# Reading a nanobody interface on UPF0102 protein A3B32_00620

The surface this nanobody covers combines a helix, neighbouring strands and the loops around them, with a mixture of hydrophobic and charged side chains. It belongs to UPF0102 protein A3B32_00620 from Candidatus Uhrbacteria, and the sequence shown may be a single domain of that protein.

Target: MMTIGQRGERIAARYLMQQGYRVLVRGWHGGGCEIDLIALDGDEVVFVEVKTRRNIAMGFPEQAVGTAKLRHIERGAQAWLLAHDPKTRWRVDVVSILYRDGTPHLTHFRGIGYA

Starting nanobody: QVQLVESGGGLVRPGGSLRLSCAASGSTFSDLVMGWYRQAPGKQRELVARIFTTGPAAYADSVKGRFTISRDNAKNAVYLQMNSLKPEDTAVYYCNAQSMFSGGREYWGQGTQVTVSS

Predicted starting complex, target first:
């Protein structure tokens, strides 16, 4: 049985493949960190954080990735790059999935940052 | 935004050494993945060396064992020690920074010329 988060990650992976990405890893652990998805967008490695929400009443701004979470993702990303392709270009994306009446609605935030 | 200023380039004979420096400003240096790229006439810009925020480094195969990248977070500087220089190392060398917090945005210096000639 998949959790709501695991279903969200599956949906995000399918979306990325439909957009022409090549999904390399789902649920990667390294450097003391966890990365939800790792994919290729052409020759660029994309580290993807998947955020899943059940309703609008929970609000959208609190689902934004904060500085501490970005540093966590960065450590995991650097660990992956060092192990696999330390010379390639990379970025961090967020895929947000909102379930509305059991139907997933997806928003893709490319190249996130706090500035 | 990040500003990068390179120095240390020049003319050197084959087998010689140079040390390139890059001073960074305008952002928290310890959050930057730093690197050196080079571009020879008529060729594409290529990665020479990259140093991650936590210290590990990666090198192009053509420079492994001859070049060493290092960083000094206290001085907001990155260095490239180039030993056993060869004529094929002749290029403009560019300092590069990439910030996780700007969506992976890259910042570039103006470049410093390195010429290896007998």
């Amino acid at each position: 049985m998949m959790t709501i988060g695991q279903r969200g990650e599956r949906i995000a992976a399918r979306y990325l493949m439909q957009q022409g990405y090549r999904v390399l890893v789902r649920g990667w652990h390294g450097g003391g960190c966890e990365i939800d998805l790792i994919a290729l967008d052409g020759d660029e490695v994309v580290f993807v954080e998947v955020k899943t929400r059940r309703n609008i009443a929970m609000g959208f701004p609190e689902q934004a990735v904060g500085t501490a979470k970005l540093r966590h993702i960065e450590r995991g990303a650097q660990a992956w790059l060092l192990a696999h392709d330390p010379k390639t270009r990379w970025r961090v994306d967020v895929v947000s999935i909102l379930y509305r009446d059991g139907t997933p609605h997806l928003t893709h935030f490319r190249g996130i940052g706090y500035a | 935004q990040v500003q990068l200023v390179e120095s240390g380039g020049g003319l050197v004979r084959p087998g010689g050494s140079l040390r390139l420096s890059c001073a960074a400003s305008g952002s928290t240096f310890s959050d930057l993945v730093m690197g050196w790229y080079r571009q020879a006439p008529g060729k594409q810009r290529e990665l020479v060396a990259r140093i991650f925020t936590t210290g590990p480094a990666a090198y192009a195969d053509s420079v492994k064992g001859r070049f060493t990248i290092s960083r000094d977070n206290a001085k907001n500087a990155v260095y490239l020690q180039m030993n056993s220089l060869k004529p094929e190392d002749t290029a403009v060398y560019y300092c590069n920074a990439q910030s996780m917090f700007s969506g992976g945005r890259e910042y570039w210096g103006q470049g410093t010329q390195v010429t290896v000639s007998s």

All structures and outcomes here come from computation, and none has been confirmed by experiment. Residues are numbered sequentially along each chain, without an antibody numbering scheme. Each trial makes one substitution in the parent sequence, meaning the best design so far.

## Trial 1: position 50

Changing the nanobody's arginine 50 to histidine, in CDR2, is predicted to weaken binding. Histidine is shorter and usually uncharged, but neither version has a reliable pose, so the loss cannot be traced to a contact.

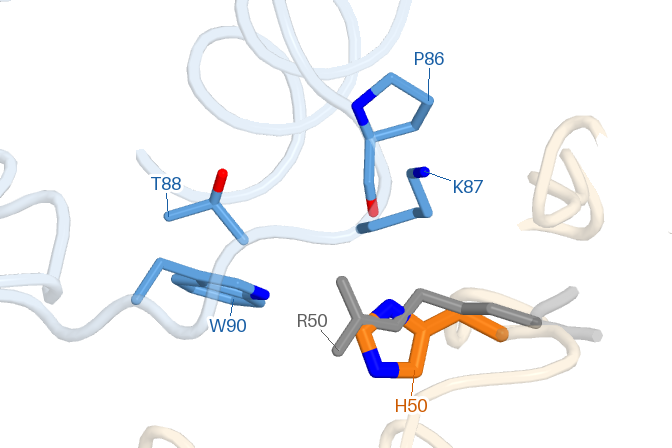
Arginine 50 (gray, old) to histidine (orange, new), with target residues Pro86, Lys87, Thr88 and Trp90 in blue. The close-ups each come from a single predicted structure, whose polar contacts are dashed; some don't hold up in repeat predictions, and the text doesn't count them.

## Trial 2: position 58

Alanine 58 to threonine, also in CDR2, comes out behind in the prediction. Threonine adds branching and a hydroxyl, though the placement remains too uncertain to blame either. Alanine stays.

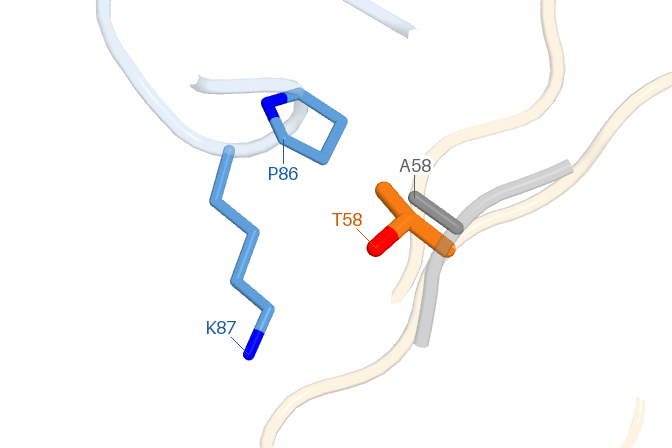
Alanine 58 to threonine, with target Pro86 and Lys87.

## Trial 3: position 101

In CDR3, phenylalanine 101 to histidine is predicted to be tolerated, with essentially no change. One ring replaces another, and the pose stays unresolved. The parent sequence keeps phenylalanine.

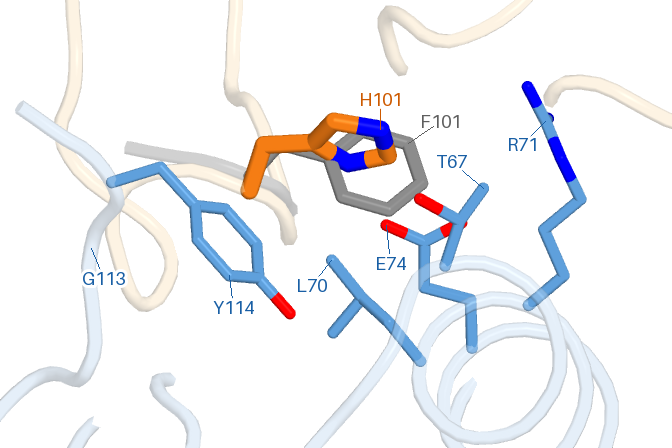
Phenylalanine 101 to histidine, with target Thr67, Leu70, Arg71 and Glu74.

## Trial 4: position 52

With phenylalanine 52 to glutamate, the nanobody is expected to be a weaker binder. Trading a hydrophobic CDR2 ring for a charge could cost packing, but there is no dependable pose to check this against. The substitution is dropped.

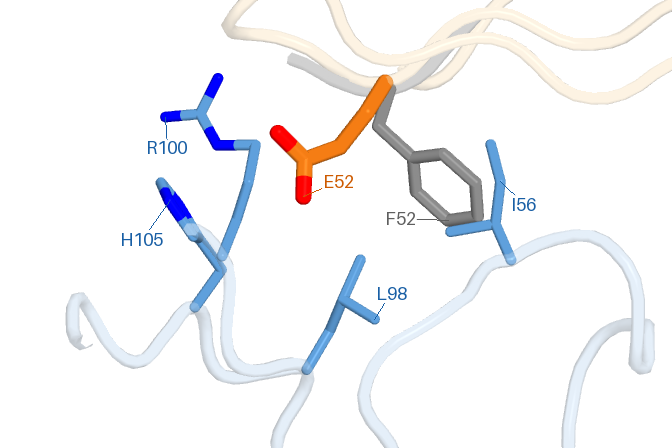
Phenylalanine 52 to glutamate, with the old binder laid onto the new pose and target Ile56, Leu98, Arg100 and His105.

## Trial 5: position 53

Next door, threonine 53 to leucine is predicted to be damaging. Leucine removes a hydroxyl that can form hydrogen bonds, although the uncertain poses leave the cause open. The starting design remains the parent sequence.

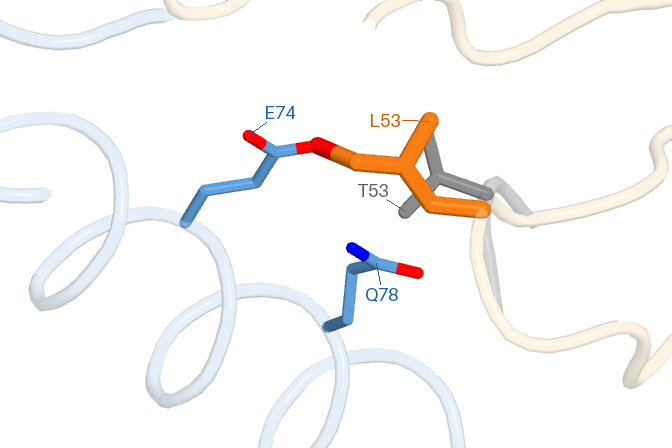
Threonine 53 to leucine, with target Glu74 and Gln78.

## Trial 6: position 103

Glycine 103 to tyrosine, in CDR3, is predicted to strengthen binding, and it is carried forward. The nanobody now settles into a well-defined pose. Tyr103 rests against the target's Leu70, Val92, Val94, Gly111, Ile112 and Gly113, while its backbone hydrogen-bonds to that of Val92. The ring probably anchors the loop by covering a hydrophobic patch that glycine has no side chain to reach.

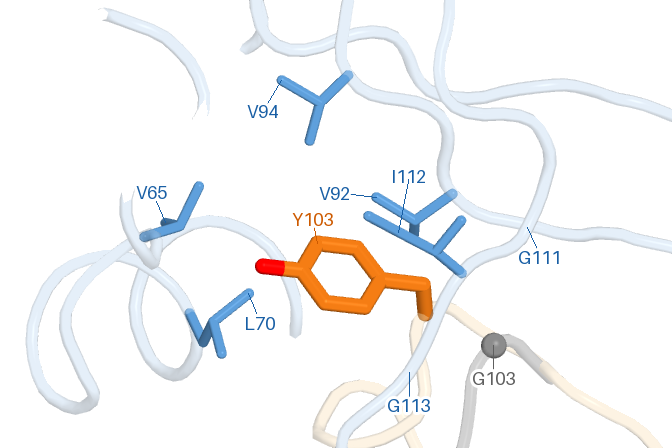
Glycine 103 to tyrosine, with target Leu70, Val92, Val94 and Ile112.

## Trial 7: position 103

The prediction puts tyrosine 103 to threonine behind the new parent sequence. The pose anchored near target Leu70 and Val92 becomes uncertain again. Threonine retains a hydroxyl but seems too small to span the patch, so tyrosine stays.

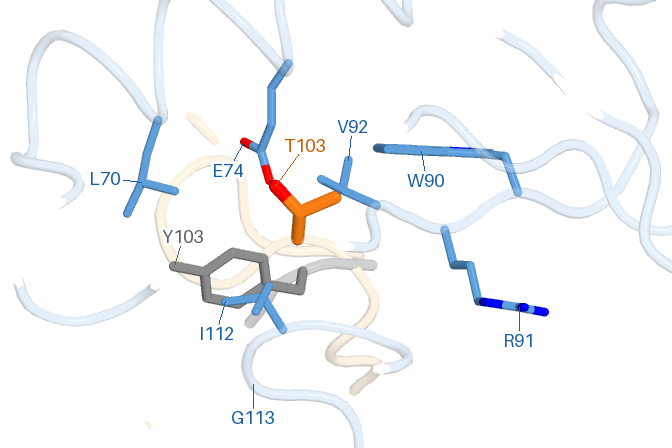
Tyrosine 103 to threonine, with target Leu70, Val92 and Ile112.

## Trial 8: position 104

Glycine 104 to tryptophan is predicted to weaken binding sharply and is discarded. This CDR3 glycine only grazes the target's Trp90, Arg91 and Val92, and the variant has no clear placement. There may be no room for a large ring, or the loop may need a backbone shape that glycine adopts easily.

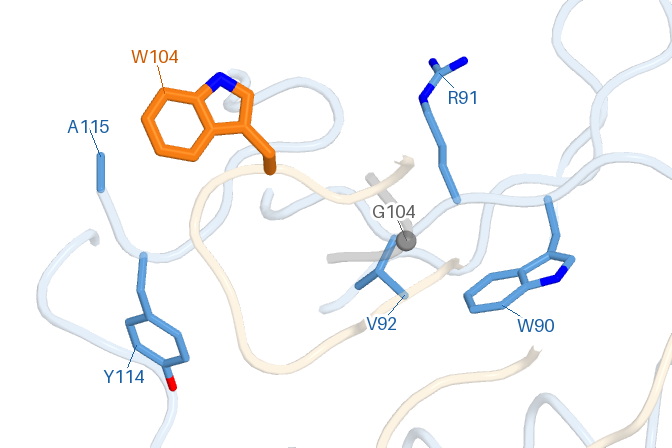
Glycine 104 to tryptophan, with the variant laid onto the earlier design's pose and target Trp90, Arg91 and Val92.

## Trial 9: position 98

A much weaker binder is expected from glutamine 98 to methionine, in CDR3. Gln98 packs against the target's Trp90 and hydrogen-bonds to both its backbone and its side chain. Methionine is similar in size but lacks the amide, which may explain why the pose is lost. Glutamine is retained.

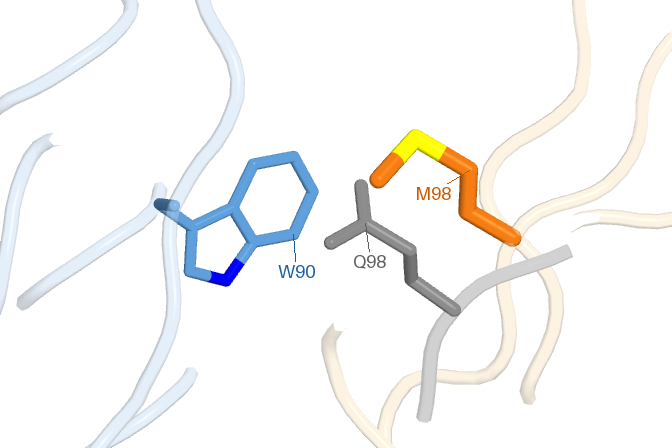
Glutamine 98 to methionine, with target Trp90.

## Trial 10: position 106

Glutamate 106 to phenylalanine comes out behind in the prediction and is set aside. In the parent sequence, this CDR3 glutamate forms a salt bridge with target Arg89. A neutral ring cannot supply that charge pairing, a plausible reason why the variant's pose is unreliable.

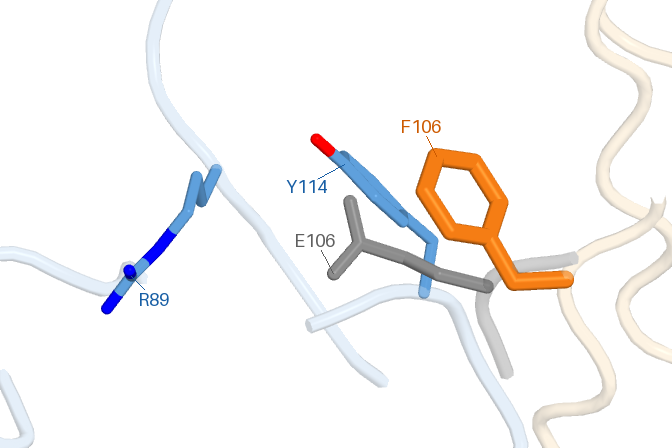
Glutamate 106 to phenylalanine, with target Arg89 and Tyr114.

## Trial 11: position 103

Tyrosine 103 to alanine is predicted to be severely damaging, leaving the parent sequence unchanged. No dependable pose survives. Alanine could in principle make the same backbone hydrogen bond to target Val92, so the results with glycine, threonine and alanine all point to the ring's packing as the likely benefit.

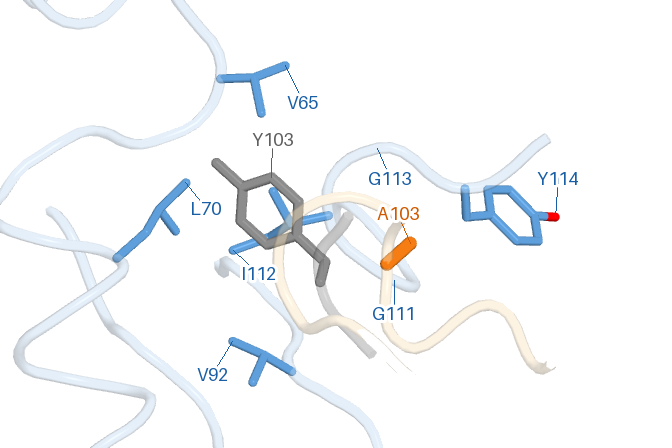
Tyrosine 103 to alanine, with target Val65, Leu70, Val92 and Ile112.

## Trial 12: position 50

Arginine 50 to lysine is predicted to be advantageous and joins Tyr103 in the parent sequence. Both long, positive side chains donate hydrogen bonds to the backbone of target Pro86 and Thr88, where carbonyl oxygens make natural partners. Since the contacts are the same, they do not explain lysine's advantage.

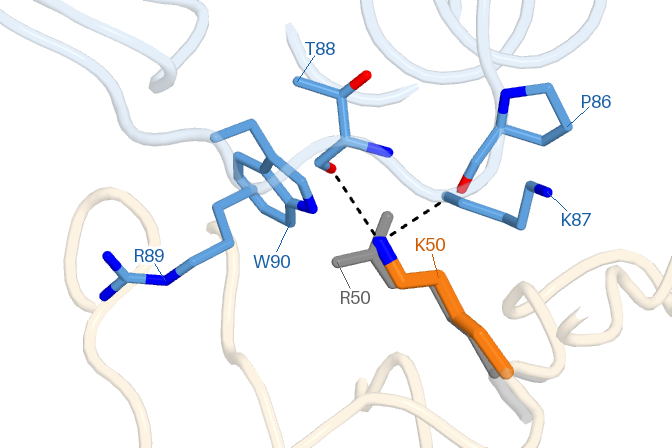
Arginine 50 to lysine, with target Pro86, Lys87 and Thr88.

## Trial 13: position 98

Glutamine 98 to arginine falls far behind in the prediction and is rejected. The pose that holds Gln98 against target Trp90 gives way to an uncertain one. Arginine can donate hydrogen bonds, but it is longer and charged. Together with the methionine result, this suggests that the site suits the reach and bonding pattern of a neutral amide.

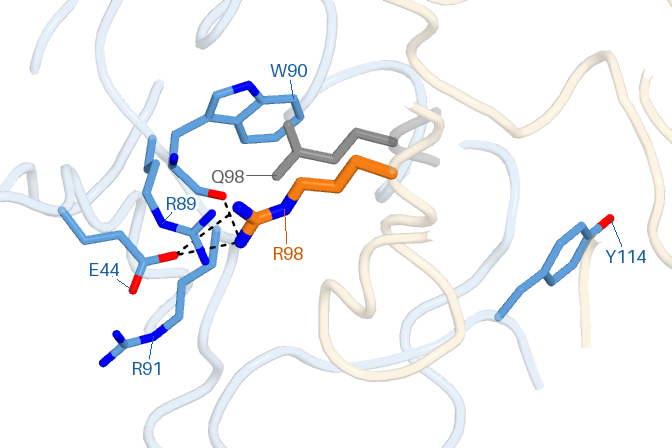
Glutamine 98 to arginine, with target Arg89, Trp90 and Arg91.

## Trial 14: position 31

In CDR1, aspartate 31 to leucine is predicted to weaken binding greatly. Asp31 forms a salt bridge with Arg71 on the target's helix. Leucine has a similar shape without the charge, and the variant cannot be placed reliably, so that pairing probably matters. Aspartate stays.

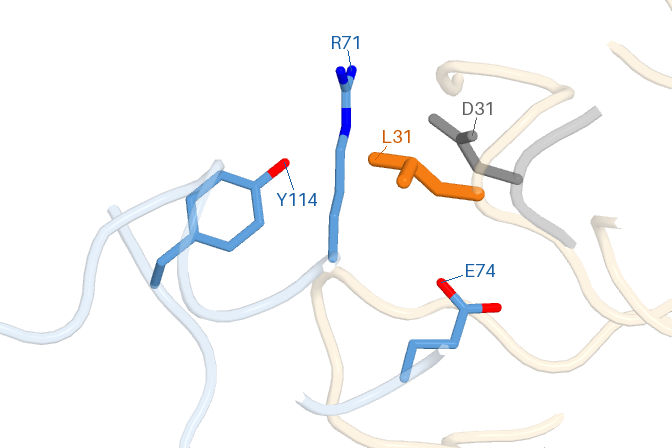
Aspartate 31 to leucine, with target Arg71 and Glu74.

## Trial 15: position 104

Glycine 104 to phenylalanine is expected to give a far weaker binder and is not kept. Glycine's light contact with target Trp90 and Arg91 is replaced by an unresolved pose. As with tryptophan, crowding or loop strain is a reasonable inference, though small side chains remain untested here.

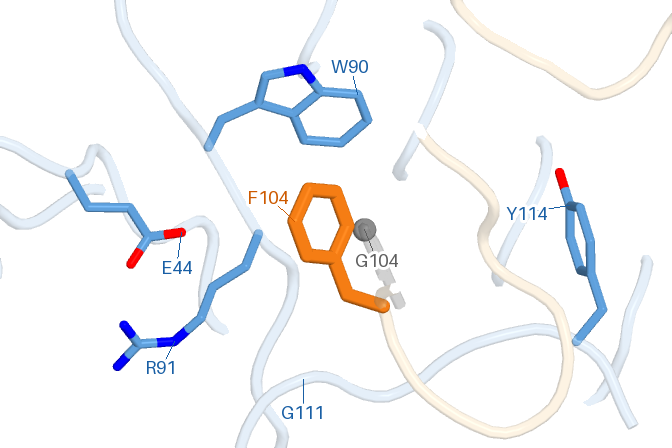
Glycine 104 to phenylalanine, with target Trp90 and Arg91.

## Trial 16: position 50

The prediction shows a large setback for lysine 50 to leucine, so lysine remains. Leucine's side chain cannot hydrogen-bond to the backbone of target Pro86 and Thr88, and the pose becomes uncertain. Histidine's earlier loss also fits a preference for a long, positively charged donor.

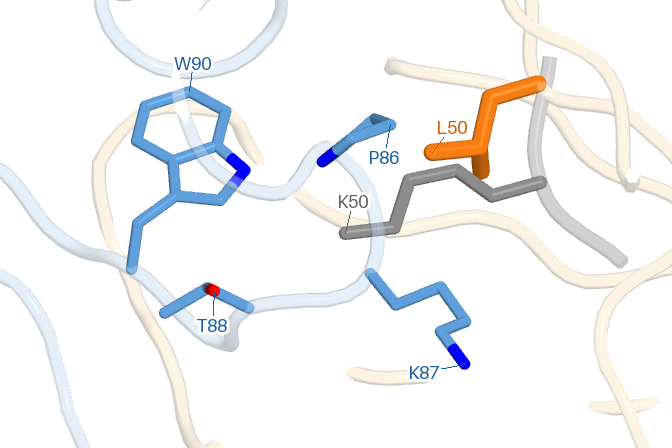
Lysine 50 to leucine, with target Pro86, Lys87 and Thr88.

## Trial 17: position 100

Methionine 100 to phenylalanine, in CDR3, is predicted to strengthen binding substantially and is kept. Met100 lies against the target's Leu70, Ile73, Glu74, Trp90 and Val92. Phe100 retains Glu74, Trp90 and Val92 while exchanging Leu70 and Ile73 for Ala77 and Gln78, further along the helix. The rigid ring may fill the space between helix and strand better than flexible methionine. The gain comes even though the nanobody's Asp31 now sits near the similarly charged target Glu74.

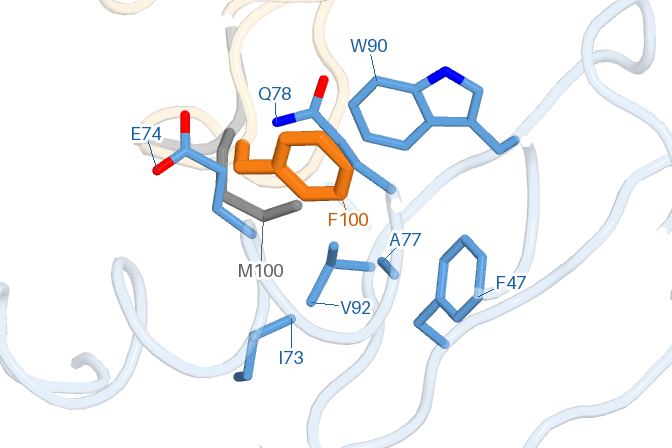
Methionine 100 to phenylalanine, with target Ile73, Glu74, Ala77, Gln78, Trp90 and Val92.

## What this target wants from a binder

The best design carries arginine 50 to lysine, methionine 100 to phenylalanine and glycine 103 to tyrosine. It has a confidently modelled interface and is expected to be a much stronger binder than the start.

Final nanobody: QVQLVESGGGLVRPGGSLRLSCAASGSTFSDLVMGWYRQAPGKQRELVAKIFTTGPAAYADSVKGRFTISRDNAKNAVYLQMNSLKPEDTAVYYCNAQSFFSYGREYWGQGTQVTVSS

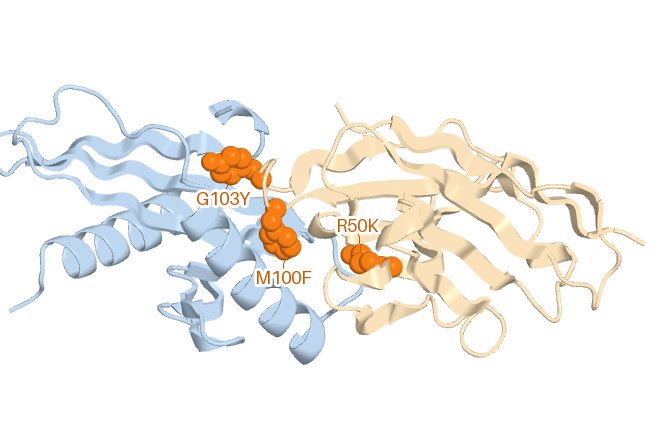
The final complex, with the target in pale blue, the nanobody in pale orange and the changed side chains as orange spheres.

The predictions favor aromatic anchors in CDR3. Phe100 sits between the target's helix and its Trp90 and Val92, while Tyr103 covers the patch around target Val65, Leu70, Val92 and Val94. Beside them, the nanobody's Gly104 seems best left small.

Around this core, the predictions favor well-matched polar groups: the amide of Gln98 against target Trp90, the positive tip of Lys50 at the backbone of target Thr88, and the negative charge of Asp31 opposite target Arg71. Glu106 is also preferred over phenylalanine, although its salt bridge is absent from the final model.

The final pose suggests roles for the other CDR2 positions tested. Phe52 packs against target Gln78, Leu81, Leu82 and Pro86, Thr53 hydrogen-bonds to target Glu74 and Gln78, and Ala58 touches target Pro86. These contacts point to a hydrophobic ring, a small polar group and a compact side chain respectively, though those trials all lacked reliable poses.

The changes to avoid, according to the predictions, are shrinking position 103, putting a large ring at 104, lengthening and charging 98, and replacing the polar side chains at 31, 50, 53, 98 or 106 with hydrophobic ones.